The starting design is an 81-residue minibinder whose three helices lie against a DUF2314 domain-containing protein from Bosea.

The target sequence: MNRAIEQARKTLPDFVALYRAGTGERHAVKVAIPYDRGREHIWMNLTAVEGDVFIGRIANAPVHLDNLNRGDSYRTGSAMVSDWNYMSGGQMHGSYTTRVAIKKLSPTQVRELGLKLAPLP

The starting binder: MRRERERERERERLDERVEFVKTFDNVLDVIAENYDEEEDDDDNARIYRLFFNSFDKKWVRVFLLILQEEREILKRERRRR

The predicted pose of the binder on its target:
């Protein structure tokens, strides 16, 4: 997991450049949000990048973040970003940490999900 | 013509799959940081409600099996200390 986060952070500037160029769709970043007992890593669907600030809407209901809900507006700096992705050509690009999670699925389950992963940059 | 309805259905299915993957990813991170405290039962209840209310039953079952496997792996790692 830590290796995946390191790679995602190294490539984050390339992702921002793609976003600003209008490449792909459904751009999102995974953000580490603190709460009283630690941090929860949760995806937000990106709506803007202004300087080093990522702005978006929370993609799913959090497990521990009691004051944040699916669809809420959120903004954070790049230091809190642990992953990124976007969709292009029917494939998911990025998702360094998601690829670790998806290894838990069988080949049949991946096929039923219907999600295709593009080669990592 | 029905091409717009087909595109809309395809888009909706993609959105559901992407949301499932993001939720799955989020929950696996939570489990990796929460380990073998009594809060595991409370966390399981929260996680179950999130998936059961949001996703198809077959995906909920897939997730619950993986959750159980991850907790067994984490228990073995704890015993090595």
């Amino acid at each position: 997991m830590n290796r995946a986060i390191e790679q995602a952070r190294k490539t984050l500037p390339d992702f921002v450049a793609l976003y600003r160029a209008g490449t792909g769709e459904r751009h999102a970043v995974k953000v580490a949000i603190p709460y009283d007992r630690g941090r929860e890593h949760i995806w937000m669907n990106l709506t803007a990048v202004e300087g080093d600030v990522f702005i978006g809407r929370i993609a799913n209901a959090p497990v521990h973040l009691d004051n944040l809900n699916r669809g809420d507006s959120y903004r954070t700096g790049s230091a809190m970003v642990s992953d990124w992705n976007y969709m292009s050509g029917g494939q998911m690009h990025g998702s360094y940490t998601t690829r670790v999670a998806i290894k838990k699925l069988s080949p049949t389950q991946v096929r039923e999900l219907g999600l295709k992963l593009a080669p990592l940059p | 013509m029905r091409r717009e309805r087909e595109r809309e259905r395809e888009r909706e299915r993609l959105d559901e799959r992407v949301e499932f993957v993001k939720t799955f990813d989020n929950v696996l991170d939570v489990i990796a940081e929460n380990y073998d405290e009594e809060e595991d039962d409370d966390d399981n209840a929260r996680i179950y409600r999130l998936f059961f209310n949001s996703f198809d039953k077959k995906w909920v079952r897939v997730f619950l099996l993986i959750l159980q496997e991850e907790r067994e792996i984490l228990k073995r790692e704890r015993r090595r200390r």

Binder helix 1 supplies most of the interface, crossing the target strands that carry Lys30 and Trp43 and reaching the helices that carry target Thr98 and Leu113. Helix 2 rests on a loop around target Val63, while helix 3 meets the stretch from target Lys104 to Leu113. All structures and binding changes here are computed predictions, not laboratory measurements. Each design is made from and compared with the baseline, meaning the best design so far.

The first design combines Glu19Trp and Lys22Asn in helix 1. Binder Glu19 forms a salt bridge with target Arg70, and binder Lys22 lies against target Trp43 while hydrogen bonding to target Asn45. The modelled interface deteriorates. The binder can no longer be placed reliably, so its new contacts are unknown. Trading a charge pair for a bulky ring may be costly, or asparagine may be too short to cover the target's tryptophan.

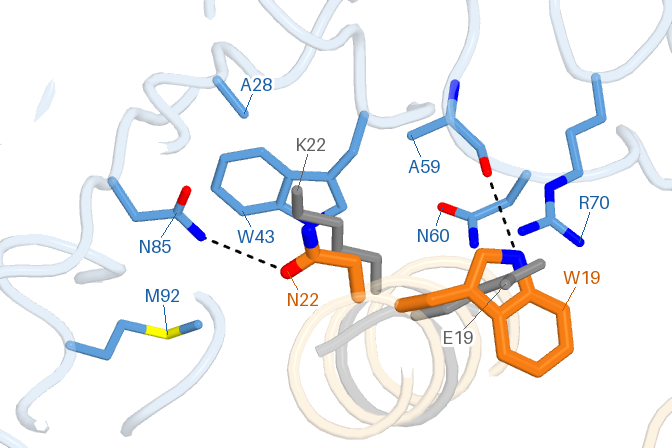
Lys22Asn and Glu19Trp, with old side chains in gray, new ones in orange, and target residues including Trp43 and Arg70 in blue. The close-ups each come from a single predicted structure, whose polar contacts are dashed; the text follows the consensus of the predictions, so the two can differ.

Next come Arg17Glu, Asp25Asn and Leu50Glu. Binder Arg17 touches target Leu113 and bonds to its backbone. Binder Asp25 pairs with target Lys30 and hydrogen bonds to target Trp43 and Thr98, while Leu50 in helix 2 covers target Ala61 and Val63. This set is expected to hurt badly. No dependable arrangement emerges, but removing a salt bridge and pushing a charge against a nonpolar patch are both plausible causes.

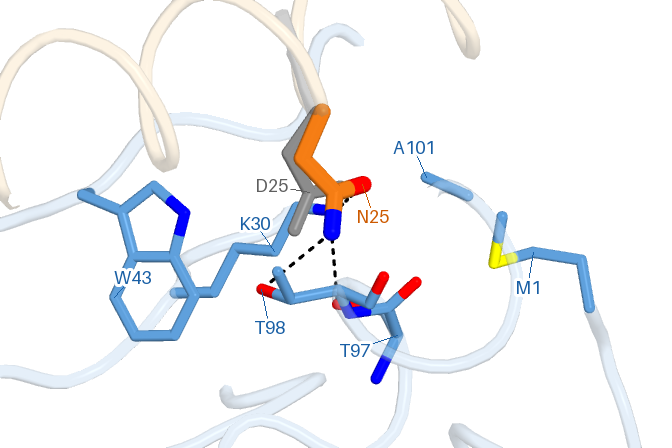
Asp25Asn beside target Lys30, Trp43 and Thr98.

Lys22His and Thr23Ala alter neighbors that rest on target Trp43 and Asn60, respectively. The modelled interface holds about level, and the starting design stays the baseline. Histidine lies against target Trp43 and Ala59 and hydrogen bonds to target Asn85, while alanine still reaches target Asn60. Each seems to do its predecessor's job.

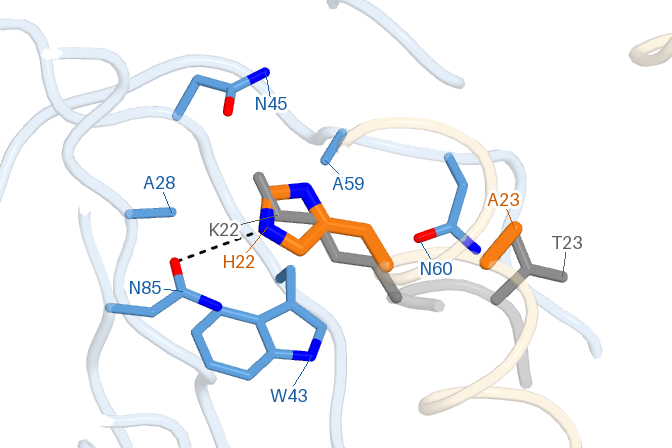
Lys22His and Thr23Ala with target Trp43, Ala59, Asn60 and Asn85.

Another design pairs Lys22His, over target Trp43, with Arg76Glu, at a helix 3 position without lasting target contact. Predicted binding is essentially unchanged. Histidine again meets target Trp43 and Ala59, and the glutamate stays out of the interface, probably leaving little to gain or lose.

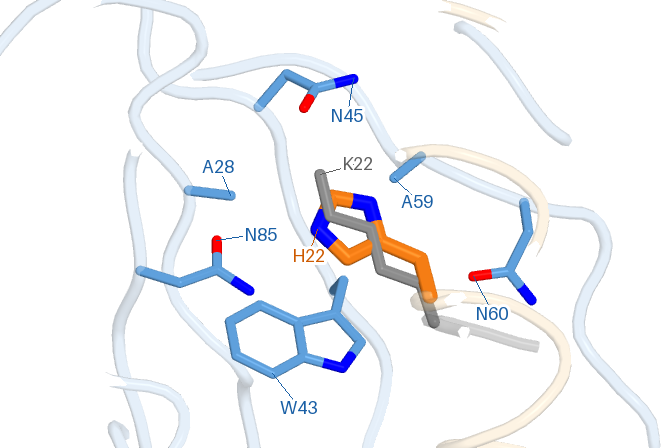
Lys22His near target Trp43, Asn45 and Ala59.

Asp15Lys reverses a helix 1 charge that pairs with target Arg26, and Leu28Tyr enlarges a side chain resting on target Ala101. Together they are expected to hurt. With the binder's position uncertain, the reason is a guess: lysine may repel the arginine, or tyrosine may crowd the target's helix.

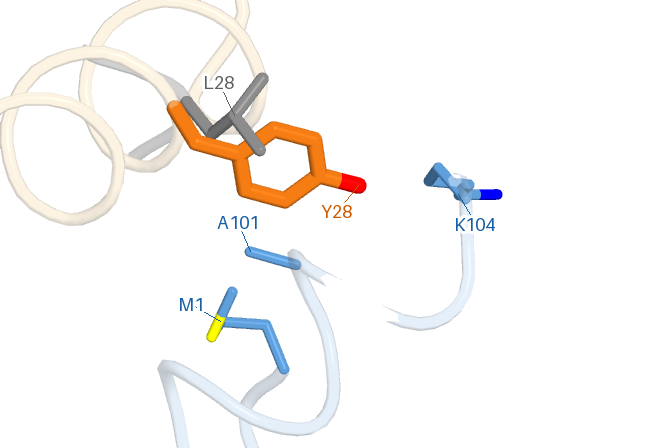
Leu28Tyr with target Met1, Ala101 and Lys104.

Arg11Phe changes a helix 1 residue that only grazes target Arg26, while Lys22Glu reverses the charge over target Trp43. The modelled interface is neither better nor worse. Phenylalanine finds no stable partner, but glutamate keeps the tryptophan contact, pairs with target Arg26 and hydrogen bonds to target Asn85. Binder position 22 apparently accepts either charge, perhaps because each can find a polar partner nearby.

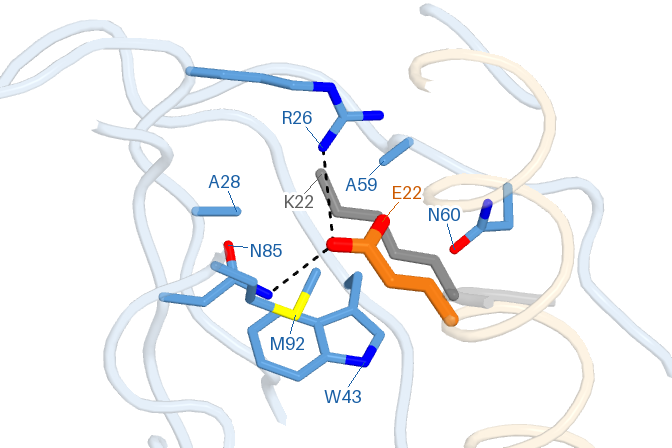
Lys22Glu among target Arg26, Trp43 and Asn85.

Asp25Gln neutralizes the partner of target Lys30. It comes with Arg46Met in helix 2, where the arginine hydrogen bonds to target His64 and the backbone of target Val63. Here the modelled interface deteriorates, leaving no trustworthy view of the new contacts. Glutamine cannot form a salt bridge and the methionine side chain cannot donate hydrogen bonds, so either loss could be responsible.

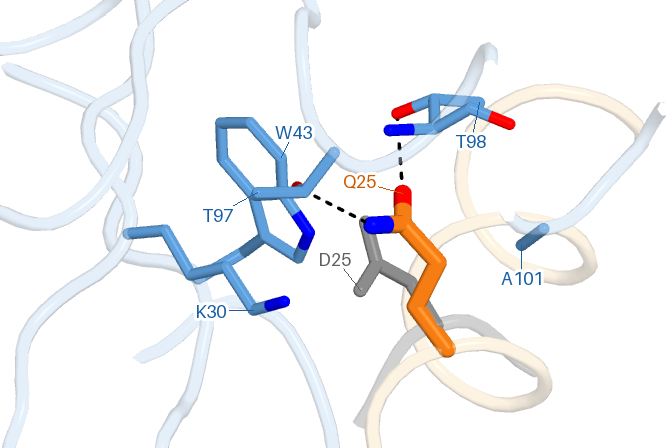
Asp25Gln with target Lys30, Trp43 and Thr98.

Phe20Leu, Val21Ala and Lys58Pro arrive together. Binder Phe20 and Val21 both press on target Leu113, the valine also reaches target Leu115, and binder Lys58 brushes target Glu112. The combination is expected to hurt. The complex is too uncertain to inspect, but smaller side chains would cover the leucines less well, and proline, which lacks a backbone amide hydrogen, may disturb helix 3.

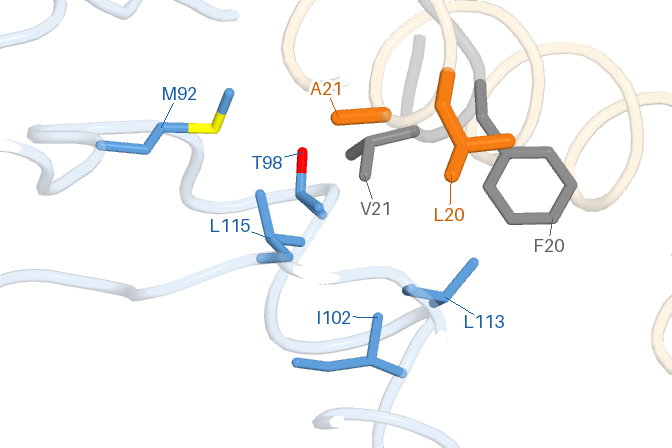
Val21Ala and Phe20Leu near target Met92, Leu113 and Leu115.

Asn26Ser shortens a helix 1 residue that hydrogen bonds to target Glu40, Asn60 and the His41 backbone. Its companion, Asp43Val in helix 2, replaces a residue just within reach of target His64. Predicted binding hardly moves. Serine keeps only the backbone bond, while valine settles against target His64, so a loss and a gain may cancel.

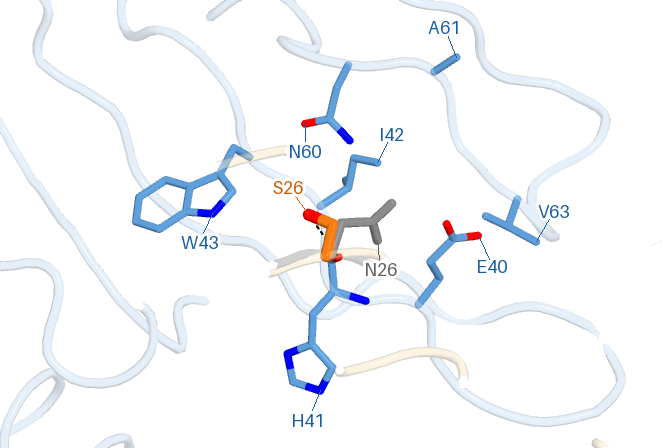
Asn26Ser beside target Glu40, His41 and Asn60.

Glu19Val and Lys22Met revisit the partners of target Arg70 and Trp43. The modelled interface stays much as it was. Valine only skims target Ala59 and Arg70, methionine still covers the tryptophan, and binder Glu33 and Asn34 pick up hydrogen bonds elsewhere. The salt bridge to target Arg70 thus looks dispensable, and its loss alone is unlikely to explain the first design.

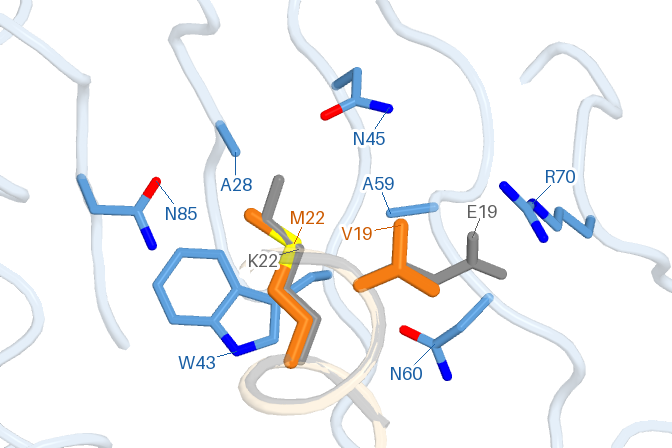
Lys22Met and Glu19Val with target Trp43, Ala59 and Arg70.

Asp29Asn removes the other helix 1 charge paired with target Lys30, and Arg46Gln shortens the residue bonded to target Val63 and His64. This design is expected to hurt binding, and it yields no reliable placement. Like the design with Asp25Gln and Arg46Met, it disturbs both the lysine site and the loop, so their contributions cannot be separated.

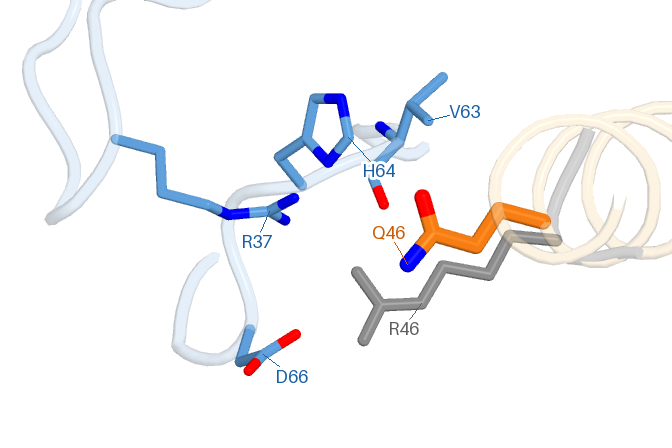
Arg46Gln near target Arg37, Val63, His64 and Asp66.

Lys22His returns with Leu28Met and Ile73Arg. The old lysine lies on target Trp43, the leucine touches target Ala101, and the isoleucine in helix 3 has no regular partner. The modelled interface improves, and all three mutations enter the baseline. Histidine contacts target Trp43 and Ala59, while methionine spans target Ala101 and Lys104. Since histidine brings no gain in earlier designs, the flexible methionine is a reasonable candidate, though it is not tested alone. The new arginine sits near the like charge of target Lys104, which does not explain a benefit.

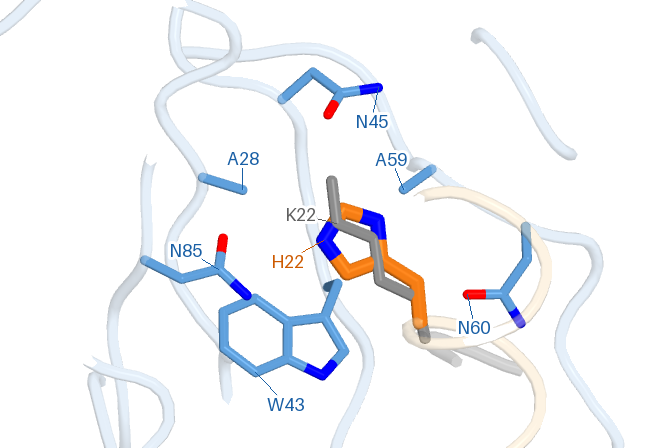
Lys22His with target Trp43, Ala59 and Asn85.

On this baseline, Arg11Lys replaces a residue now paired with target Glu25, and Leu50Val trims the side chain over target Ala61 and Val63. No real change in binding is expected, and neither mutation is kept. Lysine gives up the salt bridge and merely brushes target Arg26, while valine retains both loop contacts. A smaller nonpolar residue seems adequate there.

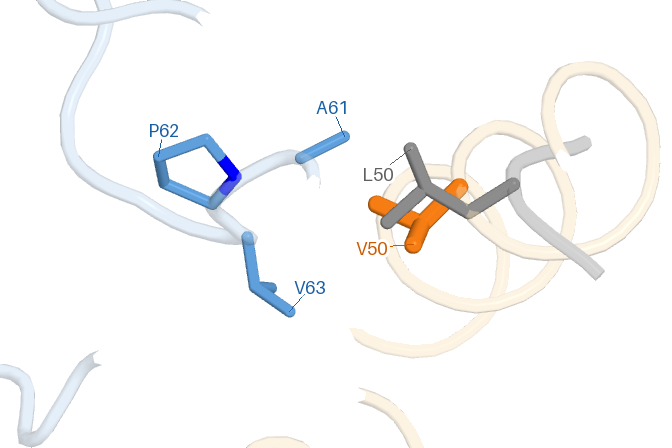
Leu50Val against target Ala61, Pro62 and Val63.

Asp25Gly deletes the side chain lodged among target Lys30, Trp43 and Thr98, and Asp43Ala shortens one that grazes target Val63 and His64. The modelled interface deteriorates. Glycine makes no lasting target contact, whereas alanine grazes the loop much as before. The lost interactions at binder position 25 are therefore the likelier cause, and glycine may also loosen helix 1.

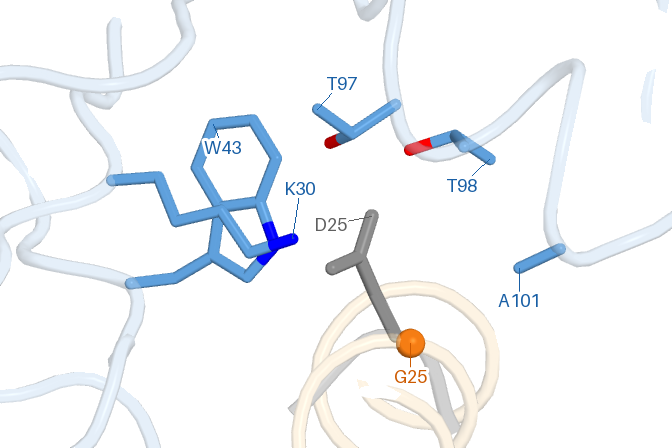
Asp25Gly near target Lys30, Trp43 and Thr98.

Asn26Asp, Arg46Trp and Arg73Glu change one residue in each helix. Binder Asn26 bonds to target Glu40, His41 and Asn60. Binder Arg46 holds the backbone of target Val63 and now pairs with target Asp66, and binder Arg73 lies near target Lys104. The modelled interface deteriorates sharply, with no credible placement left. Aspartate may be repelled by target Glu40, and tryptophan would bring bulk to the loop without replacing the salt bridge.

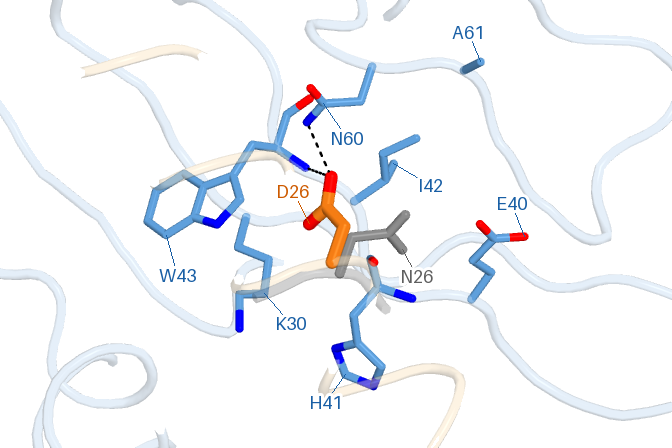
Asn26Asp among target Glu40, His41 and Asn60.

Leu50Ile reshapes the side chain on target Ala61 and Val63, and Val62Leu lengthens a helix 3 residue touching target Gln109. The pair is expected to help greatly and joins the baseline. Isoleucine keeps the same partners, while leucine reaches both target Gln109 and Glu112. Helix 1 also gains packing against target Ile42, Leu113 and Leu115, although some contacts elsewhere fade. The helices may seat more snugly as a whole, but neither mutation can take the credit alone.

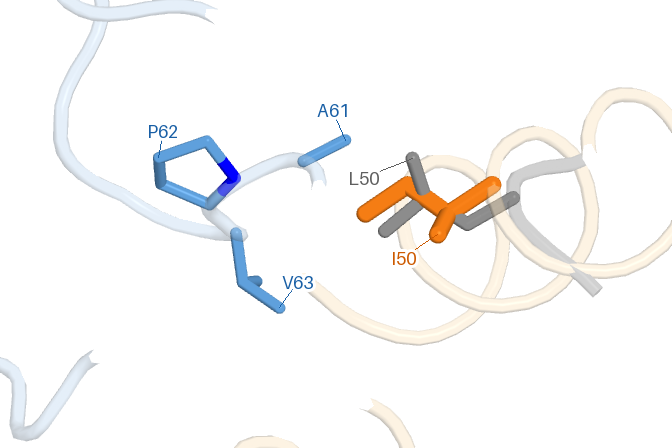
Leu50Ile against target Ala61, Pro62 and Val63.

Asn26Ser is tried again, now with Asp42Arg. The asparagine bonds to target Glu40, His41 and Asn60 and touches target Ile42, while the helix 2 aspartate has no persistent partner. The modelled interface improves, and both mutations are kept. Serine bonds to target Asn60 and the His41 backbone, and binder His22 gains a hydrogen bond to target Asn85. The new arginine lies near target Arg37, normally an unfavorable pairing, so the contacts do not readily explain the gain.

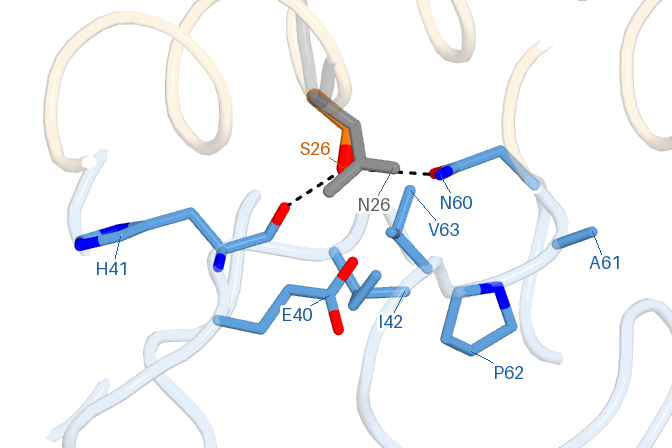
Asn26Ser with target Glu40, His41, Ile42 and Asn60.

That design is the best overall, carrying Lys22His, Asn26Ser, Leu28Met, Asp42Arg, Leu50Ile, Val62Leu and Ile73Arg. Its interface is modelled with confidence and is predicted to be far better than the starting one.

The final binder: MRRERERERERERLDERVEFVHTFDSVMDVIAENYDEEEDDRDNARIYRIFFNSFDKKWVRLFLLILQEERERLKRERRRR

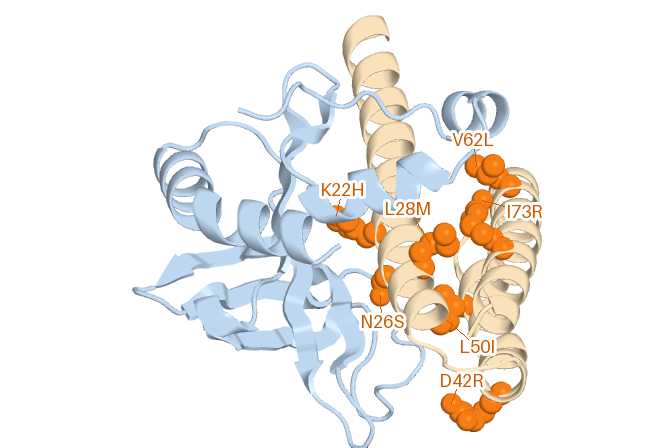
The final complex, with the target in pale blue, the binder in pale orange, and side chains that differ from the start as orange spheres.

Against this target, the predictions favor a polar center flanked by nonpolar packing. At the center, aspartates at binder positions 25 and 29 pair with target Lys30, with the clearest evidence for position 25. Position 26 suits a neutral hydrogen bonder such as serine or asparagine, and position 22 accepts varied side chains that cover target Trp43. On one flank, the target's Val63 loop is best served by arginine at binder position 46 and a branched nonpolar residue at 50. On the other, binder Phe20 and Val21 cover target Leu113, and binder Met28 rests on target Ala101. The largest predicted gain comes from isoleucine at 50 together with leucine at 62.

The predictions disfavor designs that neutralize either central aspartate, replace binder Arg46, put an acid at 26 or 50, or shrink 20 and 21. Large aromatic rings at 19 or 28 and a reversed charge at 15 are also suspect. Each of these warnings comes from mutations made in combination, so it marks a likely risk whose individual cost is unknown.